The target was the carrier domain-containing protein from Acidobacteriota.

Target sequence: MLDWTMGLDLVEIVMRTEEEFDIEISDPEAEAIKTPGELINFVKTRPEVVRQELKEEEIRNRIWSILEDELGIKREEWTDNSRFIEDMNAG

Starting minibinder sequence: MKRGRRHLGKLFREPARKVFIKLLEKRGDRELSDKEEEEFIRELVRDVFRELEKRGLLKKFLEEGYTEEEIREEFLRRYRWLMMFQ

Modelled complex:
């Protein structure tokens, strides 16, 4: 059933983000994140991430790399305000 | 010594995806009763443990100090998120 692949990709995006930045994302937090910008803003405010002293641009670059890998997209074709499910679900 | 949850999730990613795709194809798009959902989840959990065992990952996780409950909870978190993102 191809209907489920969109949700599976998003699960992997969020979990790879936890892995990349060594953070925990709760169920309500994961449900609330709908765009790359929201994911970036969530990550950059985590105490664990703040302690690493990563610049926002590095955070953004790592997250967009995850998005490109999991969704099979090119970063320049989308924006931080693009919605994962409604906009970026291009197979 | 036990690594964190993210280490478990990283190695678990491919086995979990394989199990989800296979069993979601069997489920289809229909609405499940609470009982049907419970049975479906039990099947998913059983199948992911088989896949982990087949790949040698179950033994590895146990040797690293993870419990079967922690492994089950990581898989169930993926399932909950999948259902949320519908």
């Amino acid at each position: 059933m191809l209907d489920w692949t969109m949700g599976l990709d998003l699960v992997e995006i969020v979990m790879r983000t936890e892995e990349e930045f060594d953070i925990e994302i709760s169920d309500p937090e994961a449900e609330a994140i709908k765009t790359p910008g929201e994911l970036i803003n969530f990550v950059k405010t985590r105490p664990e991430v703040v302690r690493q002293e990563l610049k926002e641009e590095e955070i953004r670059n790592r997250i967009w790399s995850i998005l490109e890998d999991e969704l099979g997209i090119k970063r320049e074709e989308w924006t931080d305000n693009s919605r994962f499910i409604e906009d970026m679900n291009a197979g | 010594m036990k690594r964190g949850r993210r280490h478990l999730g990283k190695l678990f990613r491919e086995p979990a995806r394989k199990v989800f795709i296979k069993l979601l194809e069997k489920r289809g798009d229909r609405e499940l009763s609470d009982k049907e959902e419970e049975e479906f989840i039990r099947e998913l959990v059983r199948d992911v443990f088989r896949e982990l065992e087949k790949r040698g990952l179950l033994k590895k996780f146990l040797e690293e100090g993870y419990t079967e409950e922690e492994i089950r909870e990581e898989f169930l978190r993926r399932y909950r998120w999948l259902m949320m993102f519908q």

All structures and binding effects described here were computed, not measured.

## Trial 1: R5P and W81L

The R5P/W81L variant was predicted to bind about as well as the starting design, the initial baseline. Pro5 gave up the loop's salt bridge to target Glu24. In helix 4, Trp81 had packed against target Val14, Met15, Ile25 and Ala30 and hydrogen-bonded to Asp27, whereas the smaller Leu81 touched Val11, Met15 and Asp27. New bonds from binder Arg77 to target Asp27 and the Ile25 backbone may have compensated. Neither replacement was kept.

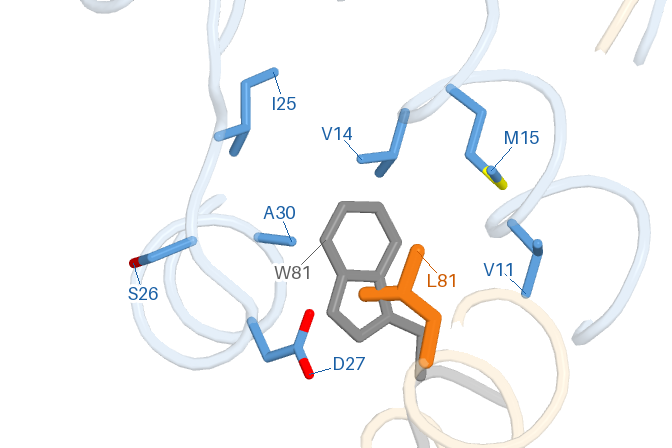
W81L near target Val14, Met15, Ile25 and Asp27, with the old side chain gray, the new one orange and target residues blue. Only one of the repeated predictions is pictured each time, with dashes for its possible hydrogen bonds; some don't hold up in repeat predictions, and the text doesn't count them.

## Trial 2: F20V

With F20V, the modelled complex weakened. Both side chains at this helix 1 position contacted target Leu8, but the smaller valine probably covered it less fully. Phe20 was retained.

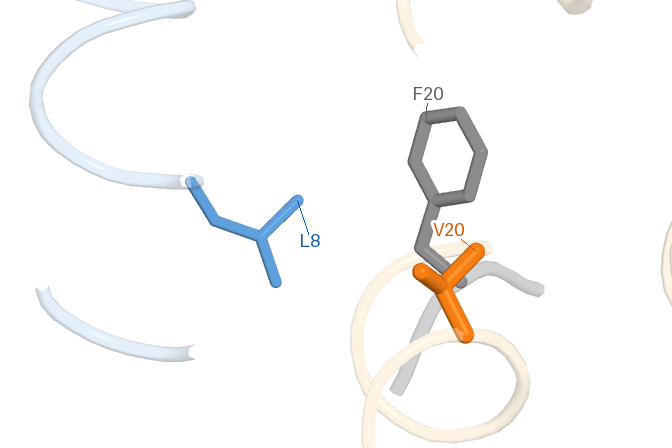
F20V beside target Leu8.

## Trial 3: R17Y and L24I

R17Y and L24I left the binder's predicted hold roughly as it was. In helix 1, Tyr17 lost arginine's salt bridge to target Asp9 and only grazed Leu8, while Ile24 preserved the packing against target Trp4. That salt bridge appeared dispensable in this setting, and the baseline stood.

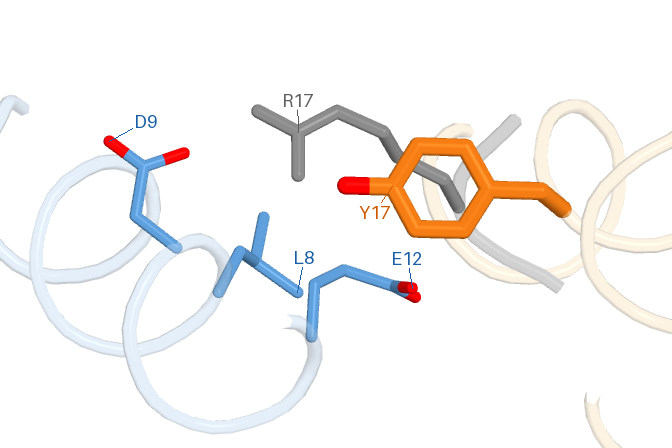
R17Y near target Leu8, Asp9 and Glu12.

## Trial 4: V48F and R78F

The V48F/R78F variant had a higher predicted affinity than the baseline. In helix 4, Phe78 gave up arginine's salt bridge to target Glu12 but added Leu8 to its contacts with Val11 and Met15, a nonpolar patch suited to an aromatic ring. Position 48, in helix 2, had no persistent target contact before or after. The shares of the two replacements were unresolved, and both entered the baseline.

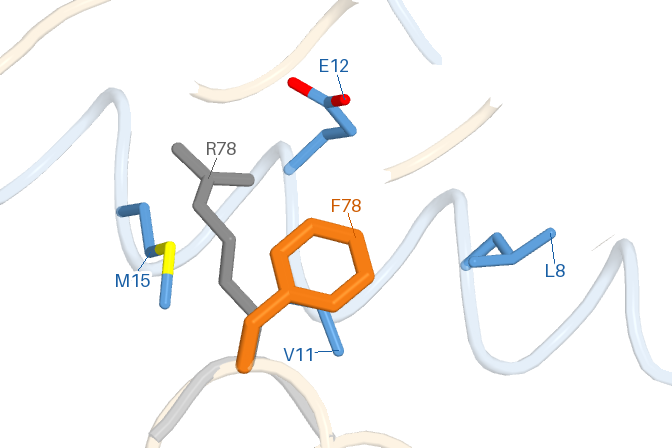
R78F among target Leu8, Val11, Glu12 and Met15.

## Trial 5: R80Y and L82H

Predicted binding of the R80Y/L82H variant was severely impaired. Tyr80 lost the salt bridge from helix 4 to target Asp27 and found no lasting substitute. His82 still lay against target Gly7 and Leu8, but put a polar ring where leucine had matched a nonpolar surface. Either change could have been costly, and both were discarded.

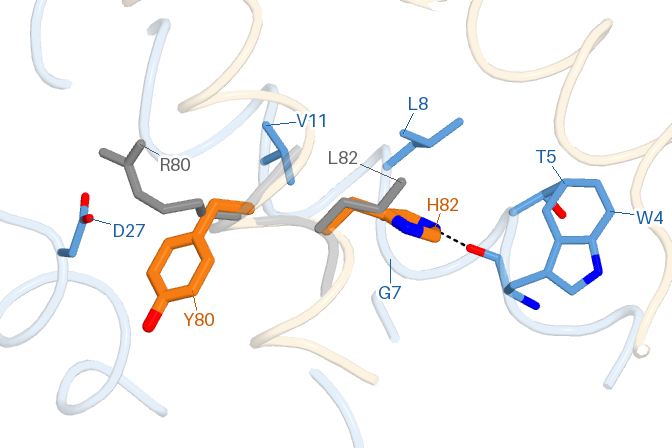
R80Y and L82H with target Gly7, Leu8 and Asp27.

## Trial 6: R13D and R17Q

For R13D with R17Q, the computed result was a loss. Arg13, in helix 1, had formed salt bridges with target Glu12 and Glu19, whereas Asp13 made no stable contact. Gln17 kept target Leu8 and hydrogen-bonded to Glu12, but lost the salt bridge to Asp9. Removing positive charge and adding negative charge probably suited this acidic face poorly. The baseline was unchanged.

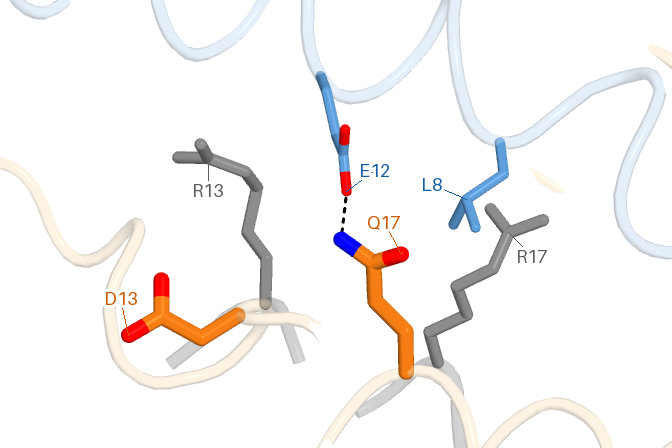
R13D and R17Q near target Leu8 and Glu12, with the old binder superimposed on the new pose.

## Trial 7: K35E and F78R

For the K35E/F78R variant, the modelled interface bound about as well as the baseline. Position 35, in helix 2, made no regular target contact in either form. Arg78 regained the salt bridge to target Glu12 and gave up Leu8, while binder Arg5 paired with target Glu18. This result cautioned against crediting the gain in trial 4 to Phe78 alone. Neither replacement was adopted.

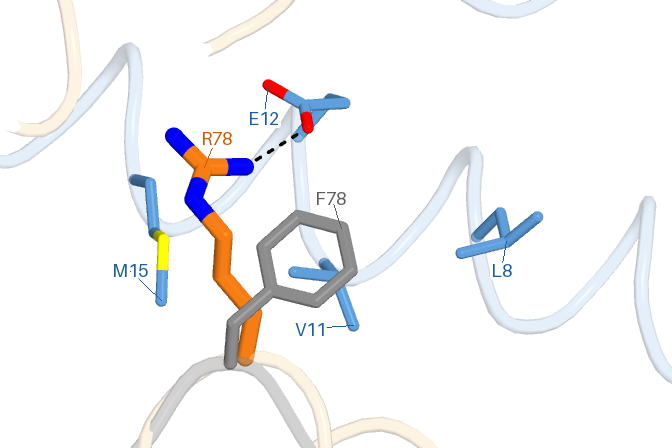
F78R among target Leu8, Val11, Glu12 and Met15.

## Trial 8: H7Y and W81L

With H7Y and W81L, the predicted complex weakened sharply. The binder's loop residue His7 had rested against target Glu18 and Glu19 and hydrogen-bonded to Asp22, but Tyr7 held none of these. Leu81 touched only target Val11 and Asp27, losing most of tryptophan's packing and its hydrogen bond. Because W81L had been tolerated in trial 1, the drop may have reflected Tyr7 or the weakening of both sites together. Both replacements were dropped.

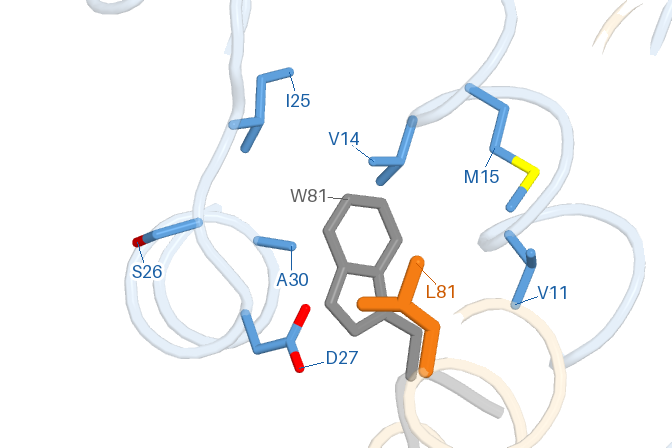
W81L near target Val11, Val14, Met15, Ile25, Asp27 and Ala30.

## Trial 9: H7F

H7F tightened the binder's predicted hold. Phe7 lacked histidine's hydrogen bond but packed against target Glu18, Glu19 and Asp22, plausibly along their side-chain carbons. Binder Arg17 also gained a salt bridge to target Glu12. Aromatic character alone seemed insufficient, since Tyr7 had not settled here, although it had been tested only alongside W81L. H7F joined the baseline.

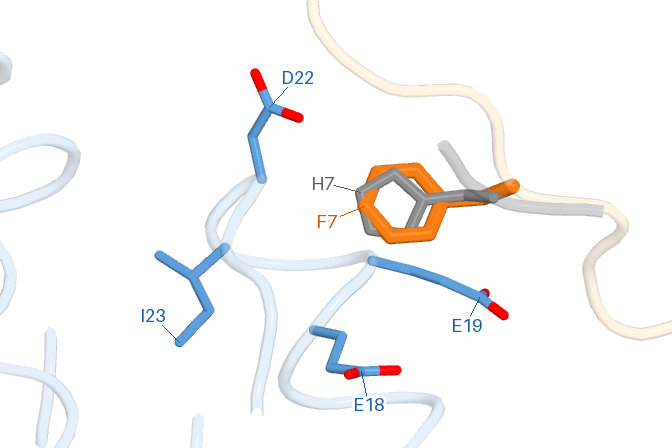
H7F beside target Glu18, Glu19 and Asp22.

## Trial 10: L82F

The predicted affinity of the L82F variant was about equal to that of the baseline. Like leucine, Phe82 packed against target Trp4, Gly7 and Leu8. The site apparently accepted a larger nonpolar side chain without rewarding it, so Leu82 stayed.

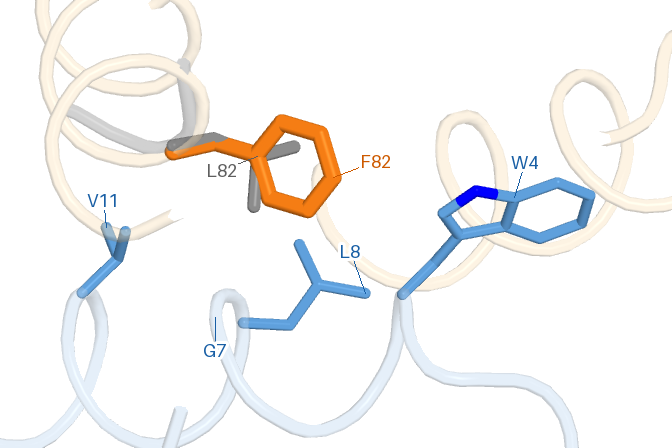
L82F against target Trp4, Gly7 and Leu8.

## Trial 11: F7V and R17H

Modelled binding of the F7V/R17H variant was impaired. Val7 lost the ring's contacts with target Glu18, Glu19 and Asp22, probably for lack of reach. His17 retained target Leu8 but not the salt bridges to Asp9 and Glu12. The two effects could not be separated, and the baseline stood.

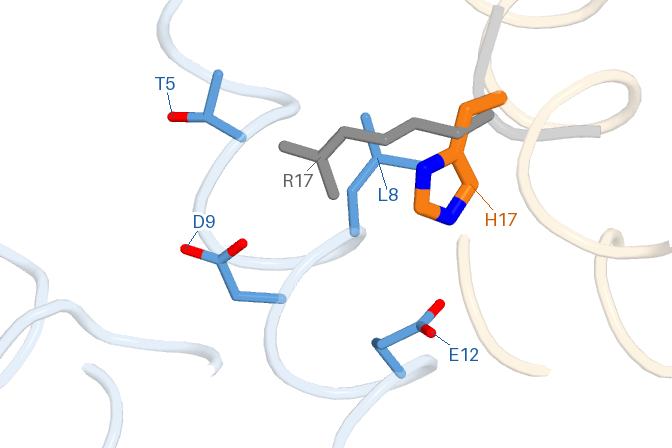
R17H near target Leu8, Asp9 and Glu12.

## Trial 12: I21V and L23G

For I21V with L23G, the computed result was a gain. Both lay in helix 1, where Val21 only brushed target Leu8, against which isoleucine had packed, and position 23 had no lasting target contact in either form. These local contacts did not explain the outcome. Binder Asp29 gained hydrogen bonds to the backbone of target Met1 and Leu2, perhaps through a small shift of its loop. Both replacements were carried forward.

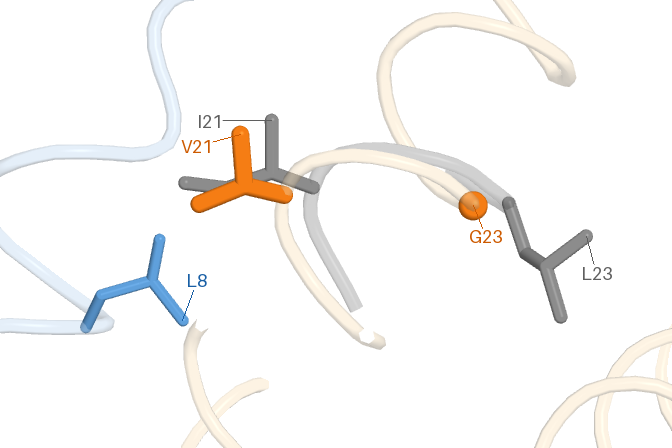
I21V and L23G, shown with target Leu8.

## Trial 13: K10E and L82F

The K10E/L82F variant was predicted to bind worse than the baseline. In helix 1, Lys10 had lightly touched target Glu19, whereas Glu10 placed a negative charge near target Glu12. Binder Phe7 also lost its target contacts. Phe82 preserved leucine's packing and had been neutral on an earlier baseline, making charge repulsion the likelier cause. Neither replacement was kept.

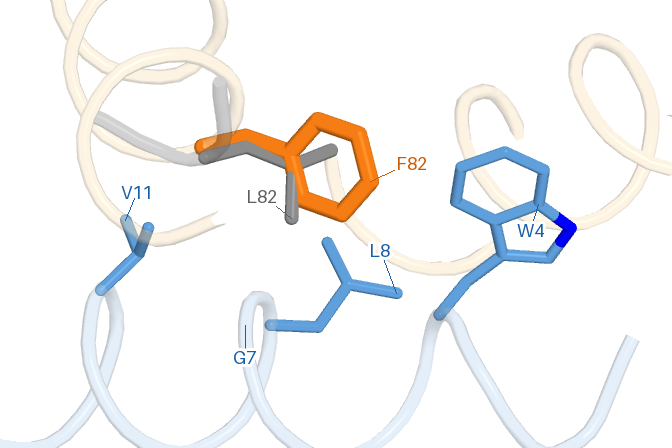
L82F near target Trp4, Gly7, Leu8 and Val11.

## Trial 14: W81L and L82F

With W81L and L82F, the computed complex weakened. Leu81 retained only target Val11, losing Val14, Met15, Ile25, Ala30 and the hydrogen bond to Asp27. Phe82 kept the contacts of leucine, while binder Asp29 released target Met1 and Leu2. Loss of the broad tryptophan ring was the more plausible cause, although trial 1 suggested that its cost depended on context. The baseline was retained.

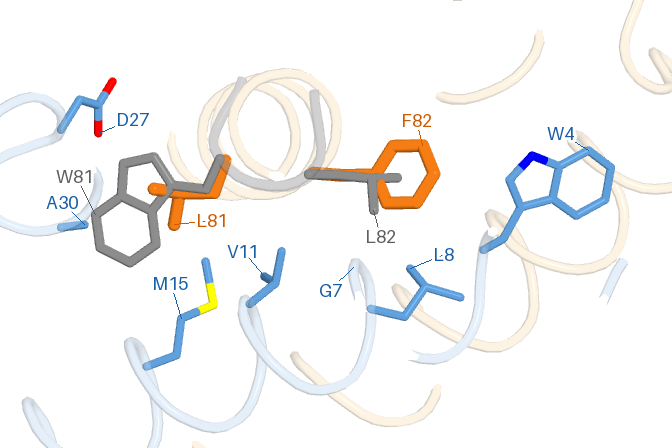
W81L and L82F with target Trp4, Leu8, Val11, Met15, Asp27 and Ala30.

## Trial 15: G4P and E53R

G4P and E53R left the predicted hold essentially unchanged. Neither position 4, in a loop, nor position 53, in helix 2, touched the target consistently before or after. Binder Arg6 gained a salt bridge to target Glu24 without evident benefit, and neither replacement was adopted.

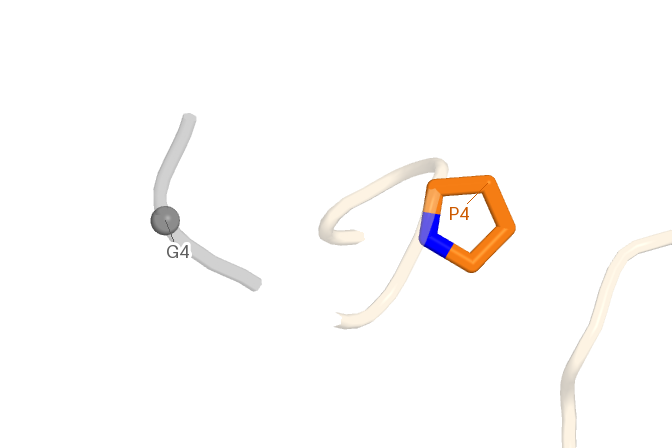
G4P, with the old binder superimposed on the new pose and no target residue close enough to be drawn.

## Trial 16: R13K

The R13K variant had a lower predicted affinity than the baseline. Lys13 kept the salt bridge to target Glu19 and the contact with Met15, but only packed against Glu12, with which arginine had also paired. Positive charge alone therefore seemed insufficient, as arginine's broad guanidinium group can more readily span neighbouring carboxylates. Arg13 was retained.

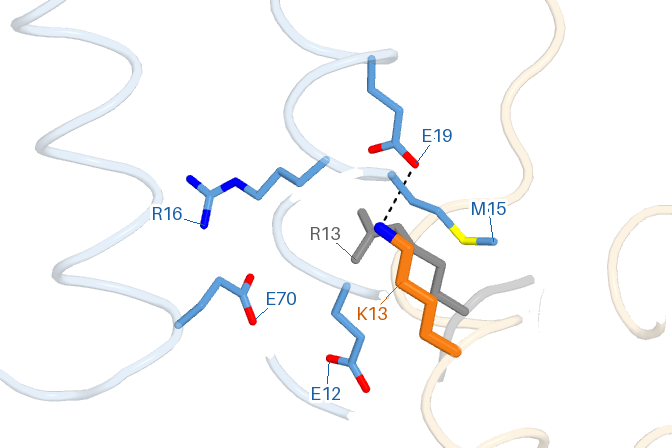
R13K among target Glu12, Met15, Arg16 and Glu19.

## Final design

The best design, from trial 12, carried H7F, I21V, L23G, V48F and R78F. It was predicted to bind far better than the starting design, with a confidently modelled interface.

Final sequence: MKRGRRFLGKLFREPARKVFVKGLEKRGDRELSDKEEEEFIRELVRDFFRELEKRGLLKKFLEEGYTEEEIREEFLRFYRWLMMFQ

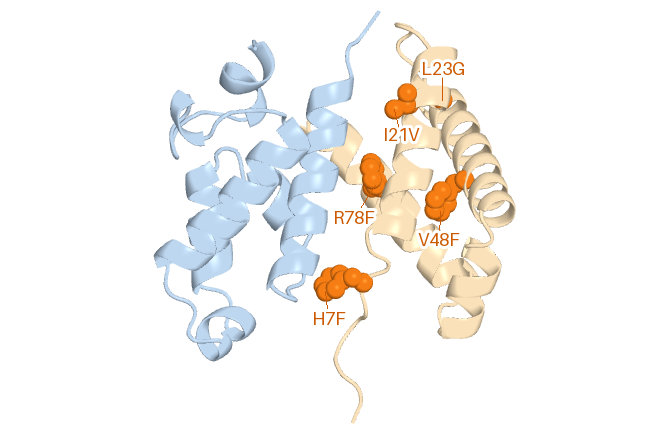
The final complex, with the target pale blue, the binder pale orange and side chains that differ from the start as orange spheres.

The predictions favored nonpolar coverage of the target's surface from Trp4 through Leu8 and Val11 to Met15. Binder Phe20, Phe78, Trp81 and Leu82 supplied much of it, alongside Leu24, Met83 and Phe85, which were never shown to be essential. Position 20 preferred phenylalanine to valine, and position 81 was best left as tryptophan. Position 82 accepted leucine or phenylalanine, and the advantage of phenylalanine over arginine at 78 remained uncertain.

Around this core, the predictions favored Phe7 against target Glu18, Glu19 and Asp22, and specifically arginine at 13, bridging target Glu12 and Glu19. Paired trials gave weaker support for Arg17 near target Asp9 and Glu12 and for Arg80 at target Asp27. The changes to avoid were shrinking the large contact residues and, on evidence from paired replacements, placing acidic side chains at 10 or 13 or a polar ring at 82.